The target is a Coat F domain protein from Bacillota: MHHLTQRELMYLEDFLKAEQLAYKSMSFMAEQCTDQSIKQLCQDCAQSHKQNYQTMVKHLNHGNLQ

The starting antibody Fv, numbered sequentially along each chain: VH: QVQLVQSGAEVKKPGSSVKVSCKASGGSISNFAVSWVRQAPGQGLEWMGWIIPGFDLTNYAQKFQGRVIITADESSNTAYMELNSLKSEDTAVYYCAKEHTDDDDGGYYIPRGIFGIWGQGTMVTVSS VL: DIVLTQTPLSLPVSLGDQASISCRSSQSDPDFKGLPSFHWYLQKPGQSPKLLIYKVSNRFSGVPDRFSGSGSGTDFTLKISRVEAEDLGVYFCSQGYLTGPVTFGAGTKLELK

Here is the predicted structure of the unmutated complex.
Amino acid sequence: MHHLTQRELMYLEDFLKAEQLAYKSMSFMAEQCTDQSIKQLCQDCAQSHKQNYQTMVKHLNHGNLQ
Amino acid sequence: QVQLVQSGAEVKKPGSSVKVSCKASGGSISNFAVSWVRQAPGQGLEWMGWIIPGFDLTNYAQKFQGRVIITADESSNTAYMELNSLKSEDTAVYYCAKEHTDDDDGGYYIPRGIFGIWGQGTMVTVSS
Amino acid sequence: DIVLTQTPLSLPVSLGDQASISCRSSQSDPDFKGLPSFHWYLQKPGQSPKLLIYKVSNRFSGVPDRFSGSGSGTDFTLKISRVEAEDLGVYFCSQGYLTGPVTFGAGTKLELK
Repeated sequence: MHHLTQRELMYLEDFLKAEQLAYKSMSFMAEQCTDQSIKQLCQDCAQSHKQNYQTMVKHLNHGNLQ
Repeated sequence: QVQLVQSGAEVKKPGSSVKVSCKASGGSISNFAVSWVRQAPGQGLEWMGWIIPGFDLTNYAQKFQGRVIITADESSNTAYMELNSLKSEDTAVYYCAKEHTDDDDGGYYIPRGIFGIWGQGTMVTVSS
Repeated sequence: DIVLTQTPLSLPVSLGDQASISCRSSQSDPDFKGLPSFHWYLQKPGQSPKLLIYKVSNRFSGVPDRFSGSGSGTDFTLKISRVEAEDLGVYFCSQGYLTGPVTFGAGTKLELK
């Protein structure tokens, strides 16, 4: 169980918002790329942001996430 | 504007399973969280769980953990709720609902339990 | 889980009356204290619930300004300044955030006396 302060919750929400935007932006850039190396890099970066979002949400308490 | 249309009513025997669909239009299911809520006849509302399809995340109410499976198919823009090992007390109307956000730029970030758009409901009757 | 207690369970009114519905939570959310996580819905007979008020006091799109929400801590109130026929039905309060379970009050039936 986490007992977050209001300030920590604000930072958490801002972090999750930023990861979502980064995931969507890098996914869009990957779709626009024709160079396969750059496309793959954009896809890998997008996946990292998605994983950061998932990891943070899963560590937020109650332990019920799958 | 997003709309949610659910599959039709079902009659089931005890011990069986039901899978209710919730098709979204007017927006991509990849961009919002979907919750499932049920209401037994003459009774209140009971939250079952949510899915965030774009991030492959689910969360289930403790009462339904182990019996409920919530999924989404982004290609058909449809969420699903499957309830297993049905009992007579599972007789209810099952709703899907979209999480509301104050920002309409097509993104979501955190489910807050705010259900702005509801499907029409699916009656599931469990009887022998 | 957080239990929401609504009072009254039945509220008979005449059209044009003021109406007030209370929702009391059993505790603040132990993980997300201070978060304005209380919402109000109206369900008319044979219909899906509809969102009225979210985050304690914000009116959802299309909700008339005769509806207002207030409260803090564990005590929350929905007020209707002048009841109209279209306002009749069952009102539910709710609370929830992220990984915490969403819970609903038992409902308050607003009905003609």

Everything said here about structures and binding comes from computational prediction, not measurement.

## Variant 1

H:F55W + L:D31E ranked worse than the starting design (H: and L: mark the antibody's heavy and light chains; unprefixed residues are the target's). In CDR-H2, tryptophan kept the phenylalanine's contacts with Q20, Y23, K50, Y53 and Q54. In CDR-L1, glutamate touched M1 but lost the aspartate's contact with H2 and hydrogen bond to H62, a possible source of the cost.

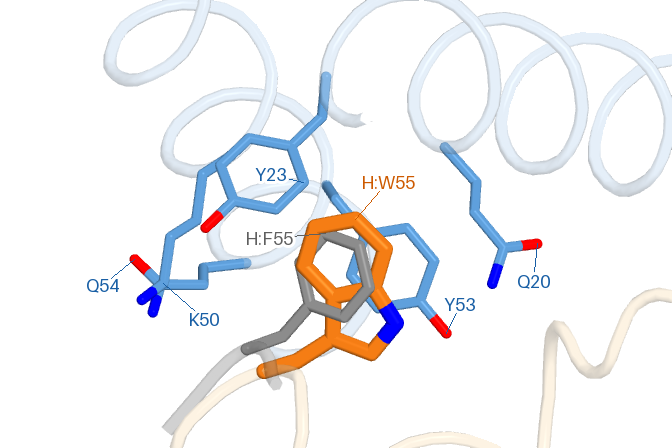
H:F55W beside Q20, Y23, K50, Y53 and Q54, with the old side chain gray, the new one orange and the target blue. The close-ups each come from a single predicted structure, whose polar contacts are dashed; only those that persist from model to model count as bonds in the text.

## Variant 2

H:F55E + H:G107V + H:Y108S + H:Y109L was predicted to be deleterious. Glutamate hydrogen-bonded to Q20 but gave up the ring's packing against Y23 and K50. In CDR-H3, H:L109 lost a backbone hydrogen bond to Q20, and the antibody shifted despite new contacts with L16 and K17.

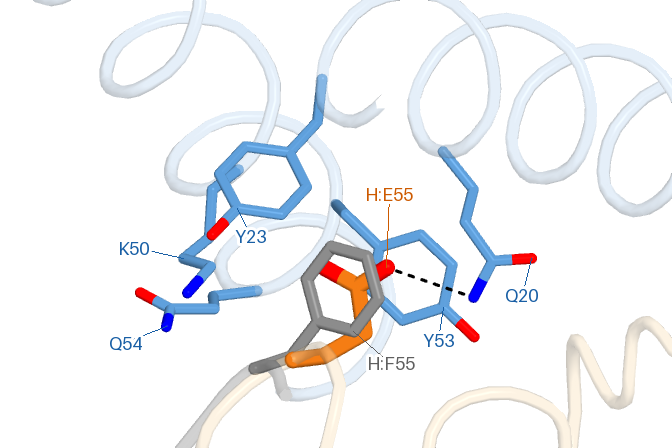
H:F55E with Q20, Y23, K50, Y53 and Q54.

## Variant 3

H:G107Y + L:G34D was predicted to be neutral. Tyrosine lay against Q20 and L21, where glycine had only grazed the surface, while aspartate found no steady partner. Extra contact brought no net gain.

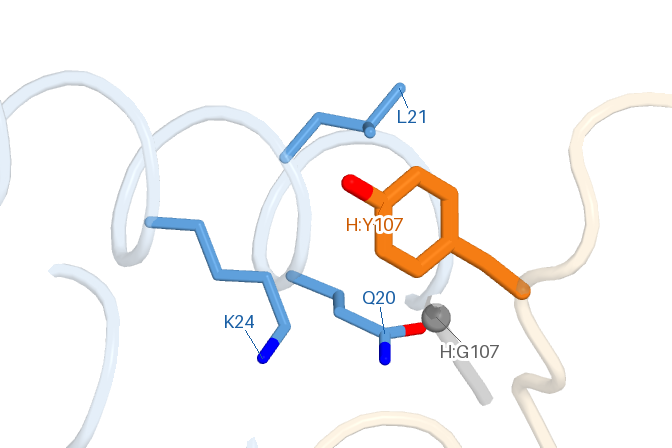
H:G107Y with Q20, L21 and K24.

## Variant 4

H:G107I + H:Y108K + H:Y109T + L:L98R ranked far worse. The complex could not be modelled with confidence, so contacts offer no explanation. One suspect is the charged arginine in CDR-L3, replacing a leucine that had rested against hydrophobic L60.

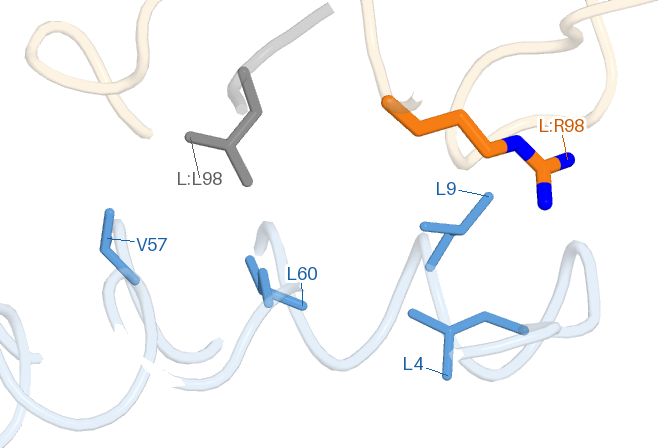
L:L98R with L4, L9, V57 and L60, the variant superimposed on the earlier design's pose.

## Variant 5

H:N31G + H:F55M + H:N59D + L:G100A was predicted to be tolerated, ranking about level with the start. Methionine reproduced the phenylalanine's contacts, suggesting that a flexible hydrophobic chain can stand in for the ring. CDR-H1 lost the hydrogen bond from H:N31 to K24, while H:D59 gained one to N61.

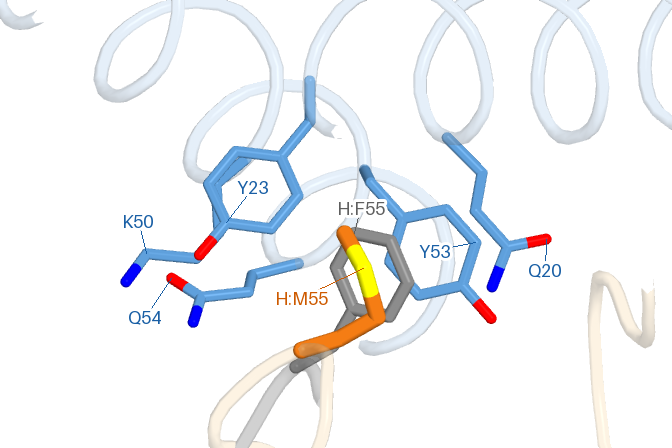
H:F55M with Q20, Y23, K50, Y53 and Q54.

## Variant 6

With L:D31L + L:G100S, computed binding went up, making this the best design so far. Leucine traded the aspartate's contacts with H2 and H62 for packing against L4 and L60, plus a backbone-to-backbone hydrogen bond with L4. Serine made no steady contact, so the meeting of hydrophobic side chains is the likelier explanation.

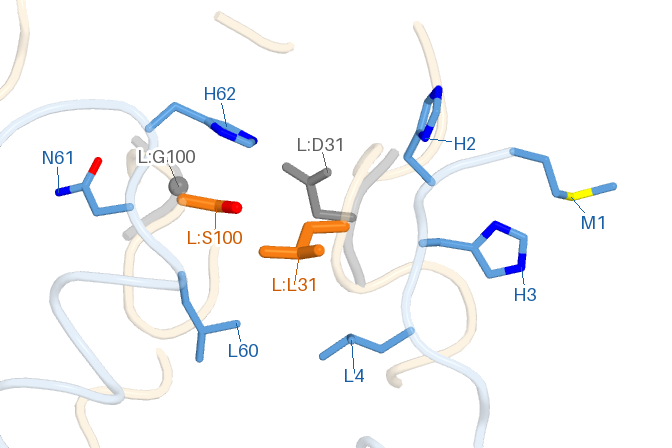
L:D31L + L:G100S with M1, H2, H3, L4, L60, N61 and H62.

## Variant 7

H:L57V + L:P30L + L:G34L ranked worse than variant 6. The shorter valine no longer reached K58, and L:L30 lost the proline's backbone hydrogen bond with H3. Although L:L34 met Q6 and L9, the binder moved and the backbone bond between L:L31 and L4 disappeared.

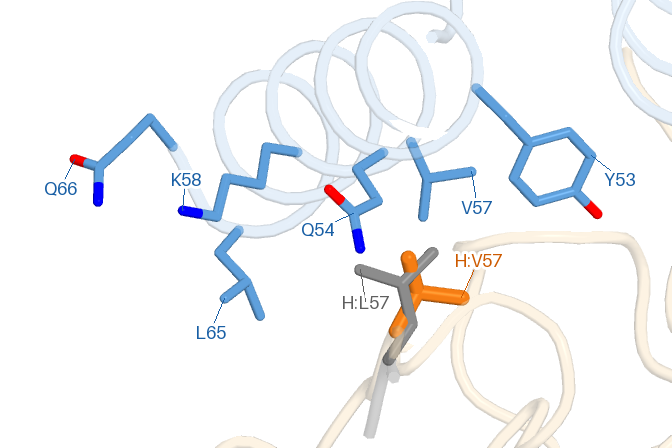
H:L57V with Y53, Q54, V57, K58, L65 and Q66.

## Variant 8

H:G54I + H:L57F + H:Y109D + L:G34N was predicted to be advantageous and became the best design so far. Isoleucine added packing against Q20 and Y23, while phenylalanine covered the same Y53, Q54, V57 and K58 as leucine. H:D109 kept the backbone hydrogen bonds to Q20 and Y53, and L:N34 hydrogen-bonded to the backbone of L4. Replacing glycines with side chains that reached the target plausibly outweighed a lost salt bridge between H:D56 and K50.

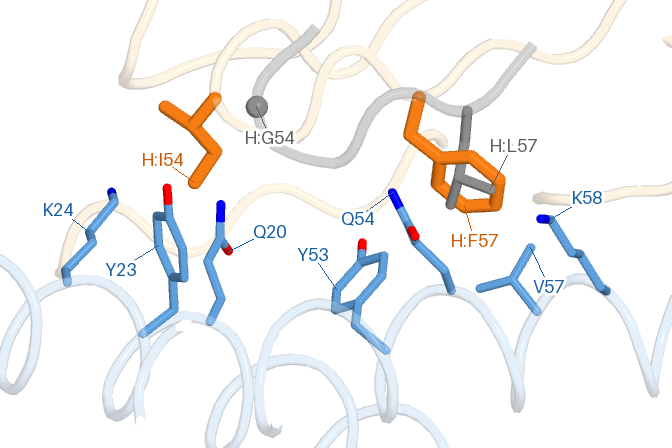
H:L57F + H:G54I with Q20, Y23, K24, Y53, Q54, V57 and K58.

## Variant 9

Computed binding fell sharply from variant 8 with H:W50M + H:F55Q + H:F57N + L:P30L. Glutamine hydrogen-bonded to Q20 and Y53 but stopped packing against Y23 and K50, asparagine made no steady contact, and the antibody repositioned. Polar groups apparently could not replace the broad nonpolar cover of the CDR-H2 rings.

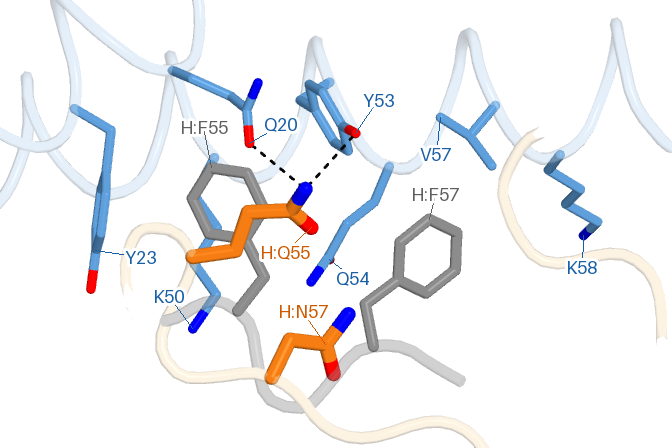
H:F55Q + H:F57N with Q20, Y23, K50, Y53, Q54, V57 and K58.

## Variant 10

H:Y108Q + H:D109T + L:L31I ranked better and took over as the best design so far. Glutamine kept the tyrosine's contacts with K17 and L21, reached Q20, and added hydrogen bonds to K24 and the backbone of L21. Threonine and isoleucine preserved their predecessors' contacts, while neighboring L:F32 gained L60. The glutamine's bonds may explain the gain, though it was never tested alone.

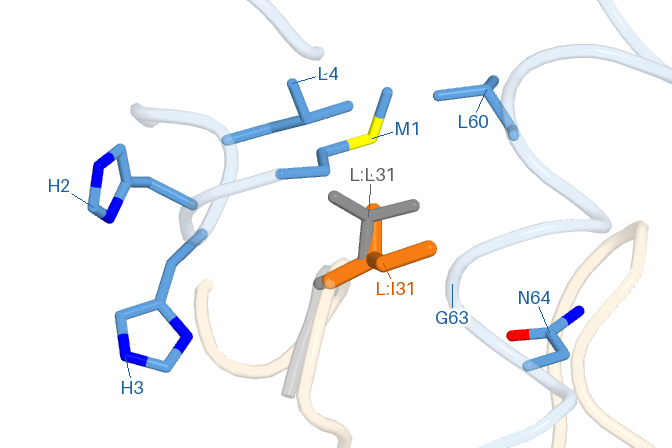
L:L31I with M1, H2, H3, L4, L60, G63 and N64.

## Variant 11

H:F55Y + L:L35R + L:L98M was predicted to be damaging relative to variant 10. Packing at the mutated positions survived, and methionine added L60. However, the backbone hydrogen bond at H:55 moved from Q54 to K50, L:F32 left L60, and L:N34 lost its bond to L4. These small rearrangements may have added up.

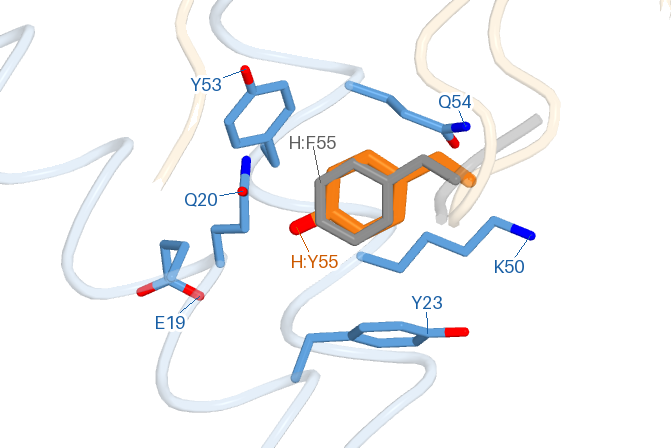
H:F55Y with E19, Q20, Y23, K50, Y53 and Q54.

## Variant 12

H:N59M + H:Q108T + H:I110F + L:T99I ranked far worse. Threonine retained the glutamine's packing but none of its hydrogen bonds, and phenylalanine lost the isoleucine's contact with L16. L:I99 gained L60 while L:I31 lost it. A poorer CDR-H3 fit probably contributed.

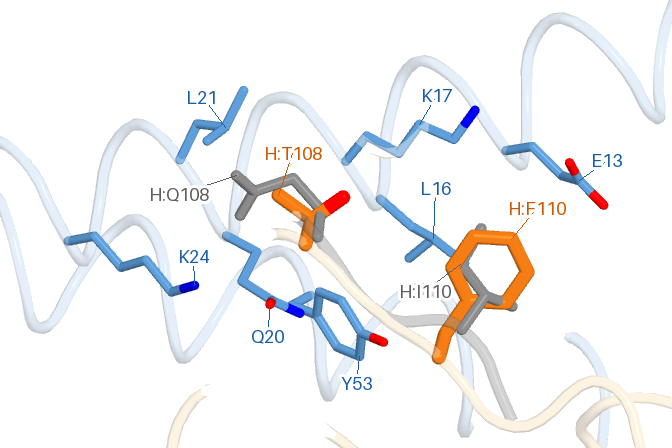
H:Q108T + H:I110F with E13, L16, K17, Q20, L21, K24 and Y53.

## Variant 13

H:Q108D + L:K33E left computed binding about unchanged, so variant 10 stayed ahead. Aspartate gave up the glutamine's hydrogen bonds and took over the K17 salt bridge from H:D105. New hydrogen bonds, from L:E33 to H3 and from H:N31 and the H:G106 backbone to K24, may have compensated.

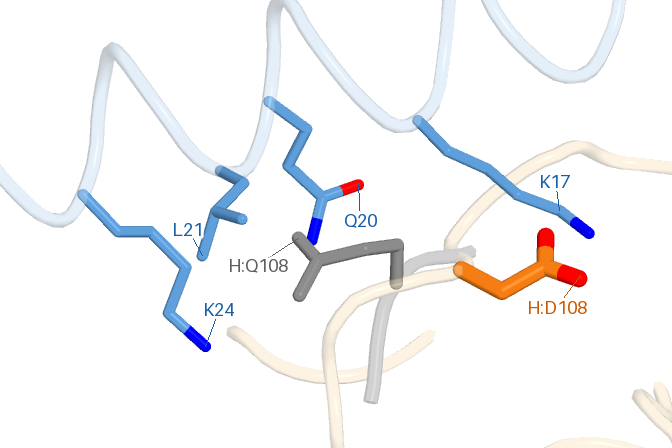
H:Q108D with K17, Q20, L21 and K24.

## Variant 14

With H:I52L + L:I31F, computed binding went down. Leucine still touched Y53, but phenylalanine lay against M1 and G63 instead of the L4 and L60 side chains, and L:N34 lost its hold on L4 and Q6. The ring may be too bulky for this site.

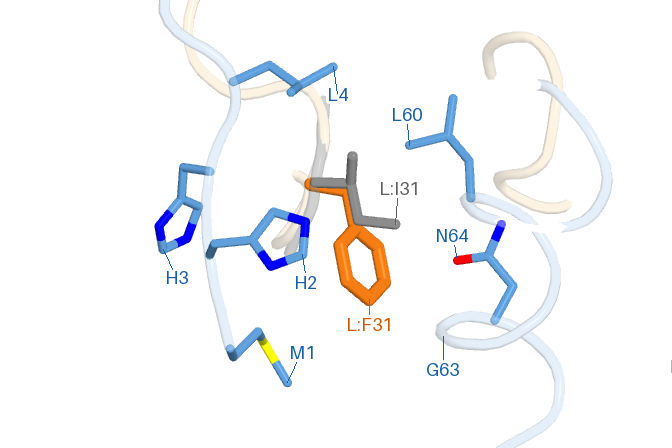
L:I31F with M1, H2, H3, L4, L60, G63 and N64.

## Variant 15

H:N59G + H:D105K + L:I31A was predicted to be strongly deleterious. Alanine kept the backbone bond with L4 but lost the packing against L4 and L60, suggesting that the side chain matters too. The charge reversal at H:105 removed the K17 salt bridge, and H:Q108 slipped off Q20 and L21.

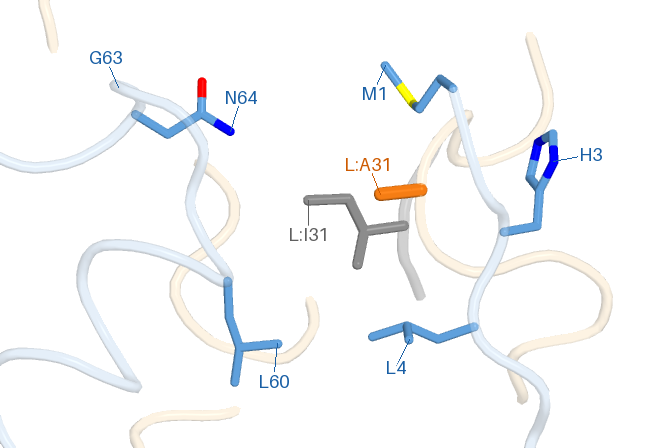
L:I31A with M1, H3, L4, L60, G63 and N64.

## Variant 16

H:F55L + H:F57L + L:P30V + L:I31D ranked far worse. The leucines covered less than the rings, losing packing against Q20, K50, V57 and K58. Aspartate abandoned L4 and L60 for H3. Both hydrophobic patches eroded together, so the blame cannot be divided.

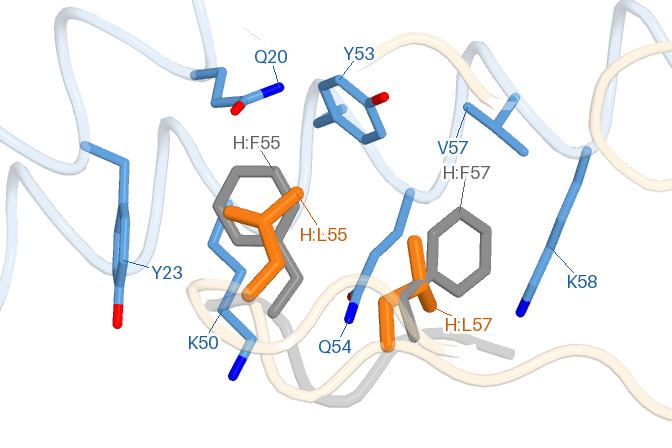
H:F55L + H:F57L with Q20, Y23, K50, Y53, Q54, V57 and K58.

## Variant 17

H:N59H + L:L98G was predicted to be severely damaging. Histidine made no steady contact where asparagine had only brushed N61. Glycine removed the leucine's packing against L16 and V57, and the antibody settled differently, suggesting that this leucine helps seat it.

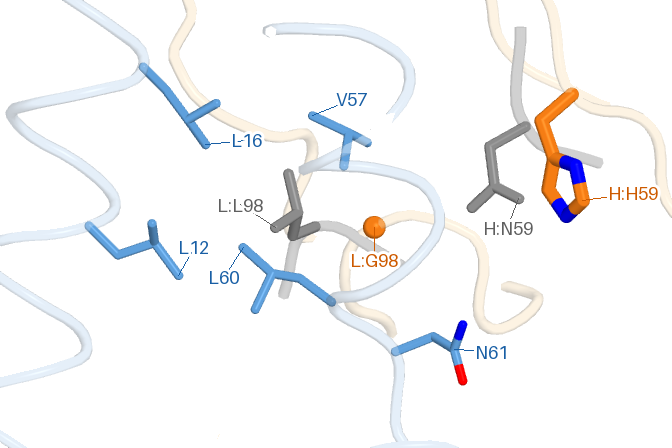
L:L98G + H:N59H with L12, L16, V57, L60 and N61.

## What this target wants

The best design overall was variant 10, which ranked far better than the start and had a confidently predicted interface. It carried H:G54I + H:L57F + H:Y108Q + H:Y109T + L:D31I + L:G34N + L:G100S.

Its sequence: VH: QVQLVQSGAEVKKPGSSVKVSCKASGGSISNFAVSWVRQAPGQGLEWMGWIIPIFDFTNYAQKFQGRVIITADESSNTAYMELNSLKSEDTAVYYCAKEHTDDDDGGQTIPRGIFGIWGQGTMVTVSS VL: DIVLTQTPLSLPVSLGDQASISCRSSQSDPIFKNLPSFHWYLQKPGQSPKLLIYKVSNRFSGVPDRFSGSGSGTDFTLKISRVEAEDLGVYFCSQGYLTSPVTFGAGTKLELK

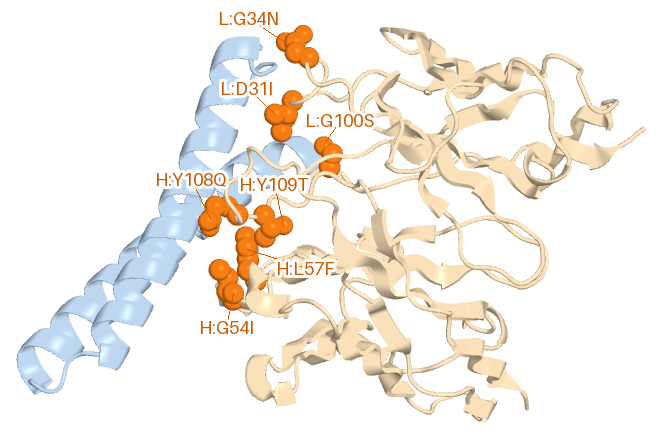
The final complex, with the target pale blue, the binder pale orange and side chains that differ from the start as orange spheres.

Mutations always came in groups, so preferences at single positions are inferences. The predictions favor broad hydrophobic cover from CDR-H2: isoleucine at H:54 and phenylalanines at H:55 and H:57, spanning Q20, Y23 and the helical face from K50 to K58. Methionine was tolerated at H:55. On the light chain, they favor leucine or isoleucine at L:31 against L4 and L60, asparagine at L:34 for the backbone of L4, and leucine at L:98 against L16 and V57.

In CDR-H3, the predictions favor polar partners for the target's charges: glutamine at H:108 for K24, an acidic residue near K17, and the retained H:R112 for E13. H:I110 adds packing against L16, while H:109 binds through its backbone in the models and accepted quite different side chains.

The predictions argue against polar residues at H:55 or H:57, a smaller side chain at H:57, a tiny, acidic or aromatic residue at L:31, and glycine or arginine at L:98.